Interviewer: What surface of the target does this binder cover?

Designer: The exposed edge of a beta sheet, a neighboring patch of tyrosines and aliphatic side chains, and the charged loops around them. The target is the S4 RNA-binding domain of tyrosine--tRNA ligase from Parabacteroides distasonis. Every structure and binding change here is computed, with no measurement to confirm it.

Interviewer: The target sequence is: IKAVDLCTEKAAIFPSKGEMRKLVQSGGVSFNKEKLAEVDTVIDCSSLLDDKYLLVQRGKKNYYLLIA

The starting minibinder, 90 residues long, is: SHTLTHKFSKKDLKAFLRVNQRTLREQGSKMPKSVRRFVKRLIREAKKKVKNGETTITIKNMDDTQLTIMLAQIDEAENGDVGIEVIHEV

Predicted starting complex, target first:
Amino acid sequence: IKAVDLCTEKAAIFPSKGEMRKLVQSGGVSFNKEKLAEVDTVIDCSSLLDDKYLLVQRGKKNYYLLIA
Amino acid sequence: SHTLTHKFSKKDLKAFLRVNQRTLREQGSKMPKSVRRFVKRLIREAKKKVKNGETTITIKNMDDTQLTIMLAQIDEAENGDVGIEVIHEV
């Protein structure tokens, strides 16, 4: 699944794909404490902590623990 | 396993305690048992340090998930004061 689809369609973390794209371009989005370079990055099982967790950081203040 | 030692200001240590208590209160019913236990551990350690007038917390024997959660809660204490939101079945 693409990061943009995960964070907008499955887990309404961002209000729109456009808003997510803007923040990714400014370096404000991280997955598992690593900055996300592109919204189209494919996320699969290898990205999950303990095969089920993904920590998404939106900006400086907002952390979301996604559970598969 | 990981060990993290982090030195807070007195203000930020109290915020760290508050953030973890808030996360447990607001998100605890959504947390898997292992995550909830870890957040309780962070609260226990922070309370001990506040009581003793100390500002350095060391947590040993963490897995990758626990370390990542702790790093996020430290960030919230220093920058945010919101806490982690849990989202299921993604």

How do they fit together?

Designer: The binder's third strand pairs with the target's edge through backbone hydrogen bonds to Y63, L65 and I67. Its third helix lies alongside, where binder D75 forms a salt bridge with target K33 and a hydrogen bond with target Y63. Each mutant is compared with the incumbent, the best design so far.

Interviewer: What's the binding verdict on G80E?

Designer: Unfavorable: weaker predicted binding. Binder G80 sits in a loop, grazing target K61. Glutamate might seem a good partner for lysine, but the mutant has no reliable pose. The loop may need glycine's backbone freedom.

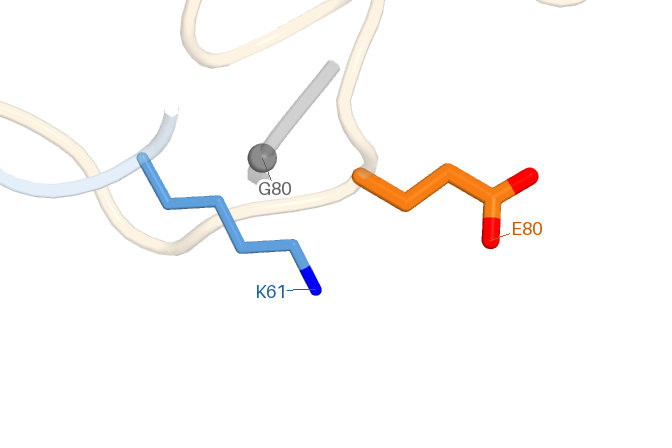
G80E beside target K61, with the old residue in gray, the new side chain in orange and the target's residues in blue. Throughout, dashed lines are the polar contacts of just the one model drawn; the discussion ignores those that don't recur across predictions.

Interviewer: True or false: A72K would outperform the incumbent.

Designer: False, it is predicted to fall far behind. Binder A72, on the third helix, rests against target Y63. With lysine, no convincing complex emerges, probably because a long, charged side chain cannot fit where a methyl group sits.

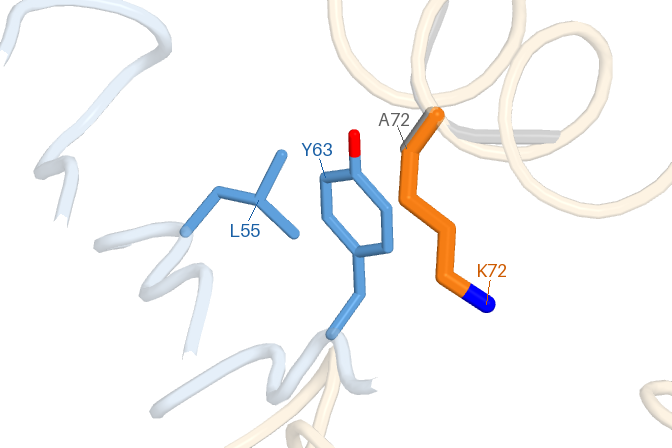
A72K laid onto the incumbent's pose, with target L55 and Y63.

Interviewer: Would you keep T65S or drop it?

Designer: Drop it; predicted binding suffers. On the third helix, binder T65 hydrogen-bonds to target D50 and leans on target Y53. Serine retains the hydroxyl, yet the binder's placement becomes uncertain, suggesting that threonine's methyl group matters too.

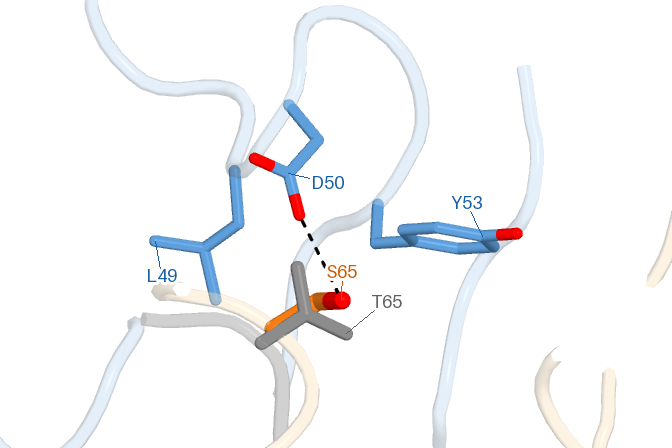
T65S with target L49, D50 and Y53.

Interviewer: What's the verdict on L71M?

Designer: Indifferent: no real change in modelled binding. Binder L71 only brushes target K33 from the third helix. Flexible methionine makes fuller contact with that lysine, to no evident benefit, so leucine stays.

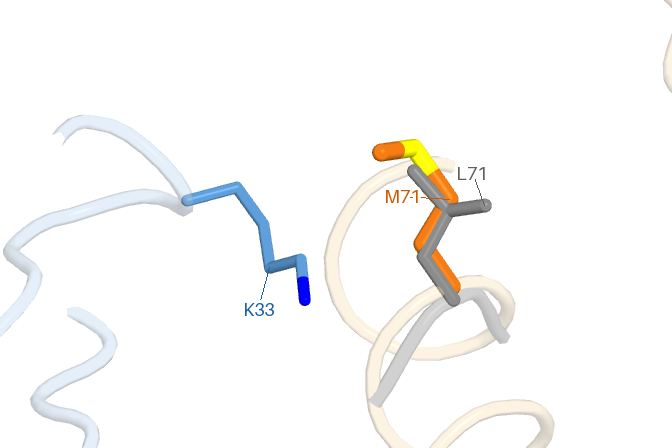
L71M beside target K33.

Interviewer: True or false: H88I would bind better than the incumbent.

Designer: False, the two are predicted to tie. Binder H88, in the pairing strand, lies against target I67, which isoleucine hardly reaches. Isoleucine's preference for strands may offset the looser contact. Histidine stays.

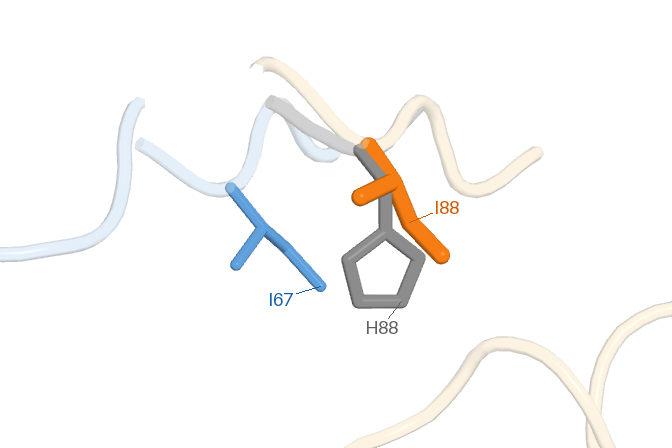
H88I beside target I67.

Interviewer: Keep or drop E76F?

Designer: Drop it; binding is expected to weaken. Binder E76, on the third helix, contacts target Y63. Phenylalanine could in principle stack with tyrosine, but this mutant cannot be placed with confidence. Its rigid ring may be too bulky here.

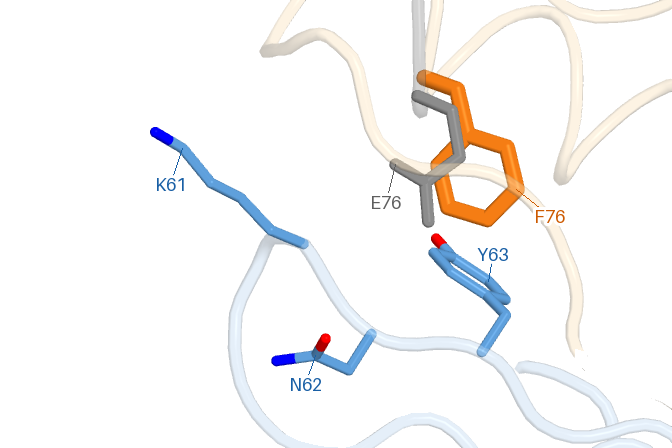
E76F with target K61, N62 and Y63.

Interviewer: How does binding fare with E85F?

Designer: Unfavorably: it is computed to weaken. Binder E85 makes strand-pairing hydrogen bonds with target Y63 and L65 and rests on target Y64. The mutant has no dependable pose, though phenylalanine could make the same backbone bonds, so the contacts leave the loss unexplained.

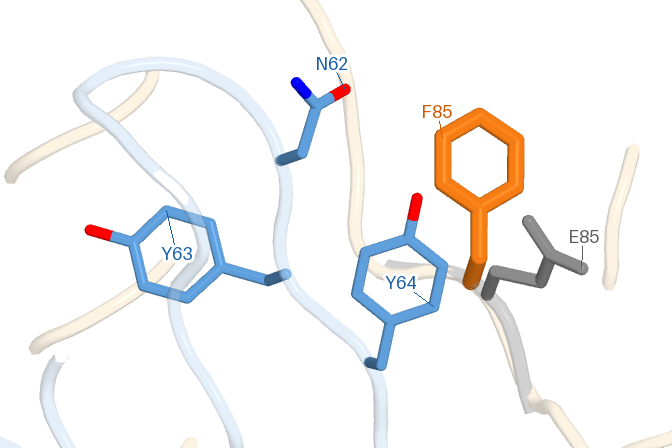
E85F with target N62, Y63 and Y64.

Interviewer: True or false: T68I would beat the incumbent.

Designer: False, the prediction is about even. Binder T68, on the third helix, nestles against target L49 and L55. Isoleucine, also beta-branched, preserves those contacts and adds target K33. The extra contact brings no clear gain, so threonine remains.

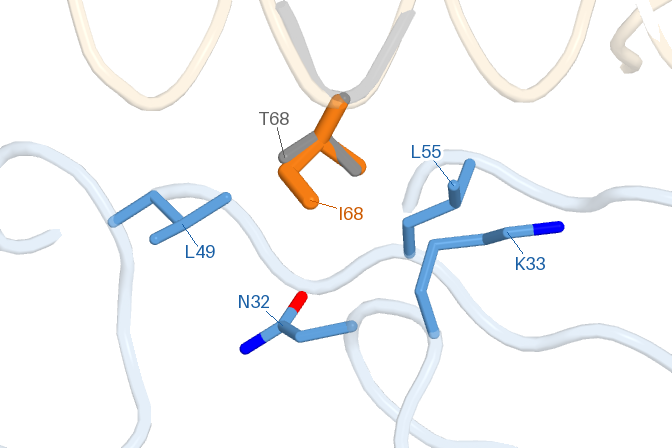
T68I with target N32, K33, L49 and L55.

Interviewer: Would you keep T65H?

Designer: Drop it; predicted binding suffers badly. Threonine's fit against target D50 and Y53 gives way to an uncertain pose. Since smaller serine also loses, binder position 65 seems to need a particular shape, and histidine's ring probably crowds it.

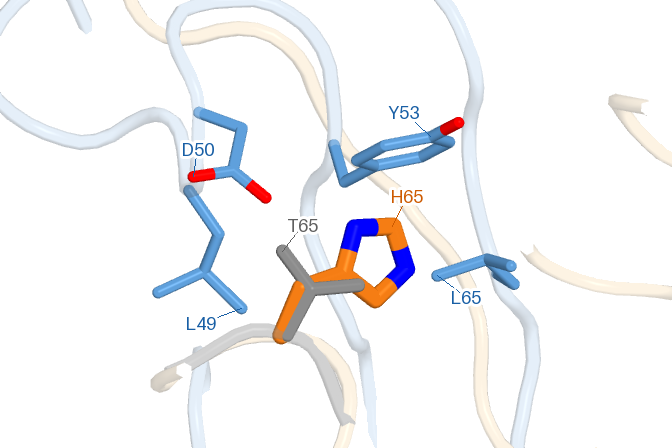
T65H laid onto the incumbent's pose, with target L49, D50, Y53 and L65.

Interviewer: What's the binding verdict on E76N?

Designer: Indifferent: no real change is predicted. Asparagine contacts target Y63 as glutamate does, so the binder's negative charge here appears dispensable. The swap is not carried forward.

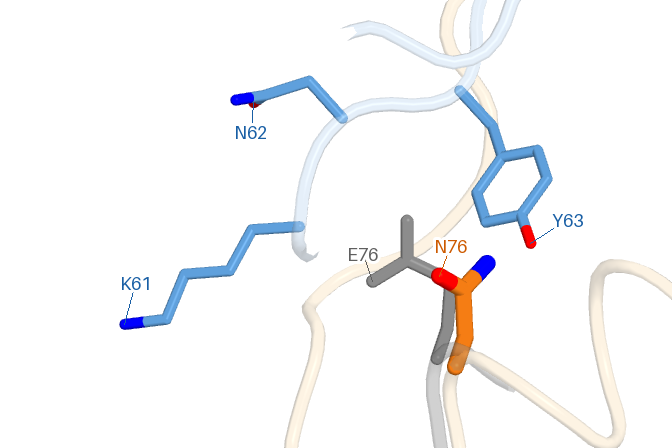
E76N with target K61, N62 and Y63.

Interviewer: True or false: I84N would outperform the incumbent.

Designer: False, its modelled binding is far weaker. Binder I84, in the loop just before the pairing strand, sits against target Y63 and L65. Asparagine leaves no trustworthy pose, plausibly because burying a polar amide on this hydrophobic patch is costly.

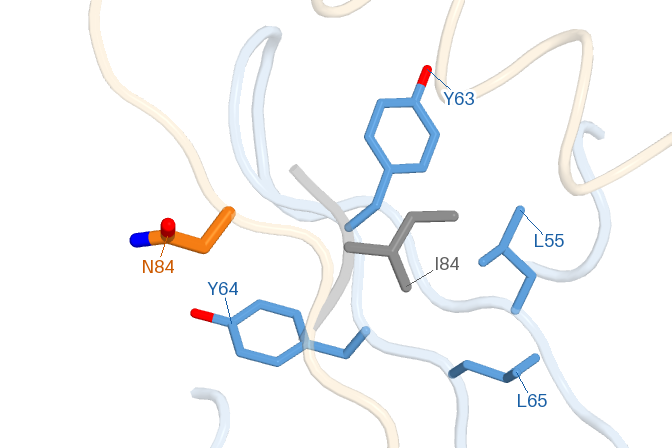
I84N laid onto the incumbent's pose, with target L55, Y63, Y64 and L65.

Interviewer: Keep or drop N79H?

Designer: Either way; predicted binding doesn't shift. At the end of the third helix, binder N79 skims target K60 and K61, while histidine skims only K61. Such light contact probably contributes little. The starting design remains the incumbent.

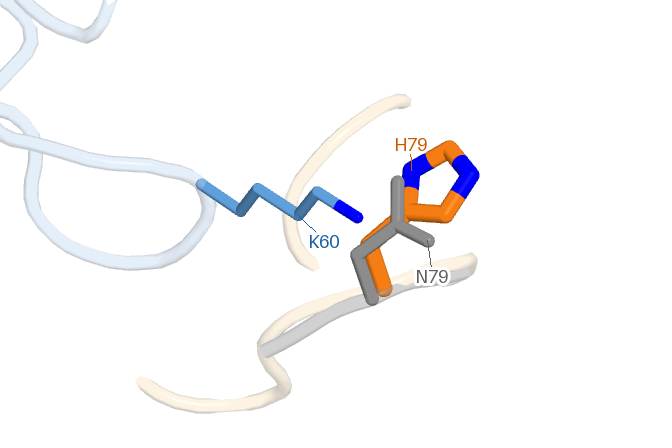
N79H near target K60.

Interviewer: What's the verdict on A72V?

Designer: Unfavorable: weaker computed binding. Alanine tucks against target Y63, whereas valine leaves the docking in doubt. The loss is smaller than with lysine, but both suggest little spare room at binder position 72. Valine also suits helices less well.

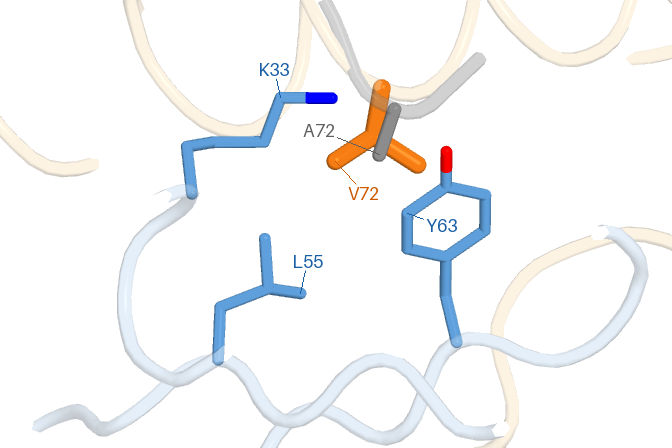
A72V with target K33, L55 and Y63.

Interviewer: True or false: E76L would beat the incumbent.

Designer: True, it is predicted to bind better and becomes the incumbent. Leucine holds on to target Y63 and adds target K61, while binder T68 gains contact with target N32. Leucine probably suits the tyrosine ring and lysine's hydrocarbon stem, being greasier than glutamate or asparagine and less bulky than phenylalanine.

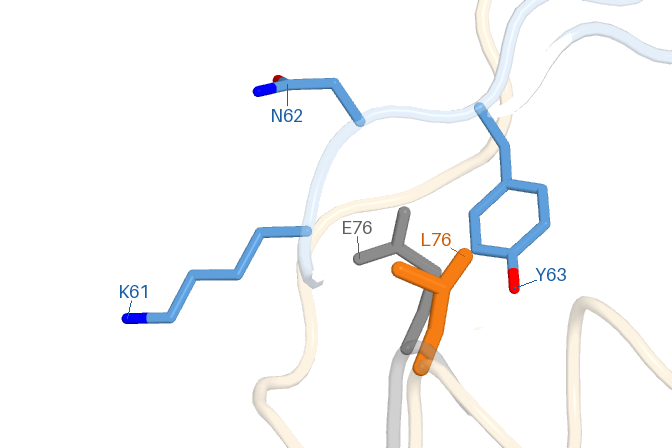
E76L with target K61, N62 and Y63.

Interviewer: With E76L in place, would you keep I84V?

Designer: Drop it; modelled binding suffers. In this incumbent, binder I84 contacts target Y63, while valine touches both Y63 and L65, so the contacts don't explain the loss. Alongside asparagine's larger drop, it suggests that both hydrophobicity and size matter.

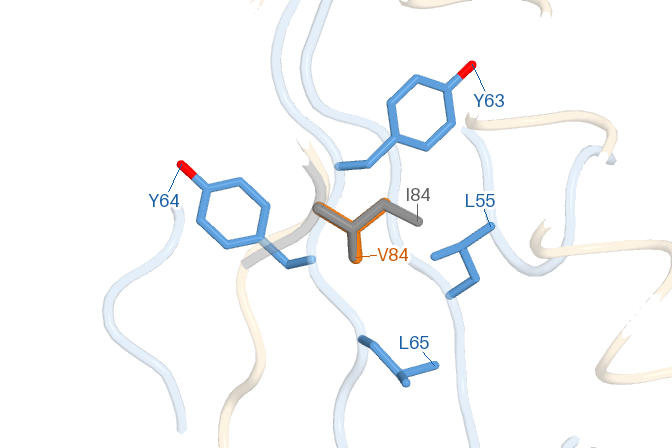
I84V with target L55, Y63, Y64 and L65.

Interviewer: What's the binding verdict on E89L?

Designer: Favorable: stronger predicted binding, so it joins E76L in the incumbent. Binder E89, in the loop after the pairing strand, offers only a backbone hydrogen bond to target I67. Leucine preserves that bond and settles against target L6, K10, L66, I67 and A68. Covering this largely nonpolar surface likely explains the gain.

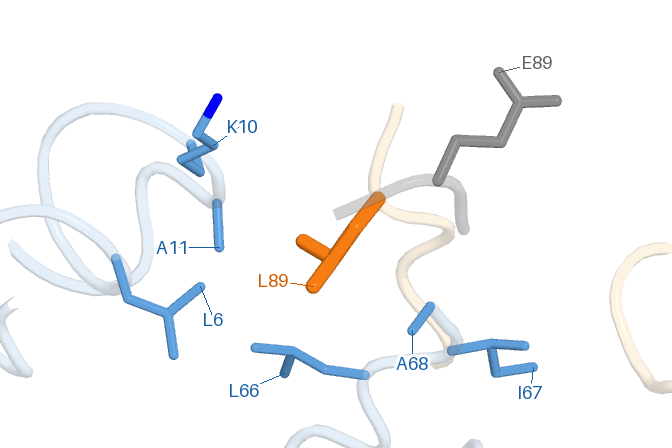
E89L with target L6, K10, A11, L66, I67 and A68.

Interviewer: True or false: adding D81G would outperform that incumbent.

Designer: True, predicted binding improves, and the swap is kept. Binder D81, in a loop, has no lasting contact with the target, and glycine merely grazes target K61, so contacts explain little. Glycine may ease the turn between helix and strand.

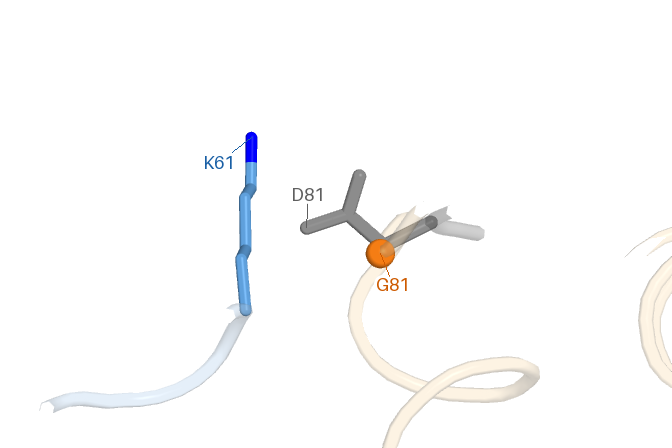
D81G near target K61.

Interviewer: Which design comes out best overall?

Designer: E76L+D81G+E89L, which has a confidently modelled interface and is predicted to bind far better than the start. Its sequence is: SHTLTHKFSKKDLKAFLRVNQRTLREQGSKMPKSVRRFVKRLIREAKKKVKNGETTITIKNMDDTQLTIMLAQIDLAENGGVGIEVIHLV

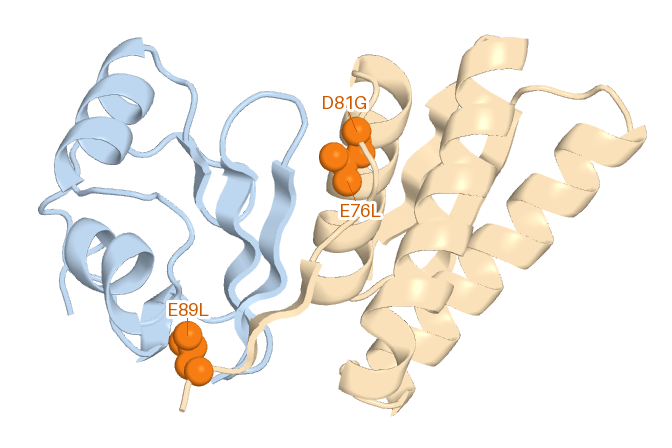
The whole final complex, with the target in pale blue, the binder in pale orange and the changes E76L+D81G+E89L as orange spheres.

Interviewer: So what does this target want from a binder?

Designer: The predictions favor a strand paired to its edge and a helix fitted closely beside it. Binder E85, I87 and L89 supply the backbone hydrogen bonds, with isoleucine preferred at 84 and leucine at 89 for hydrophobic contact at either end. On the binder's helix, they favor threonine at 65 against target D50 and Y53, alanine at 72 against target Y63, and leucine at 76 against target K61 and Y63. Glycine is preferred at 80 and 81 in the connecting loop.

Binder D75 retains its polar links to target K33 and Y63, and binder P32 and V35 cover target Y53, though no swap tests them. Binder positions 68, 71, 79 and 88 tolerate the alternatives tried.

The predictions argue most strongly against histidine at 65, lysine at 72 and asparagine at 84. They also disfavor trimming 65 or 84, valine at 72, glutamate at 80, and phenylalanine at 76 or 85. Added hydrophobicity appears to help only where its shape fits the surface.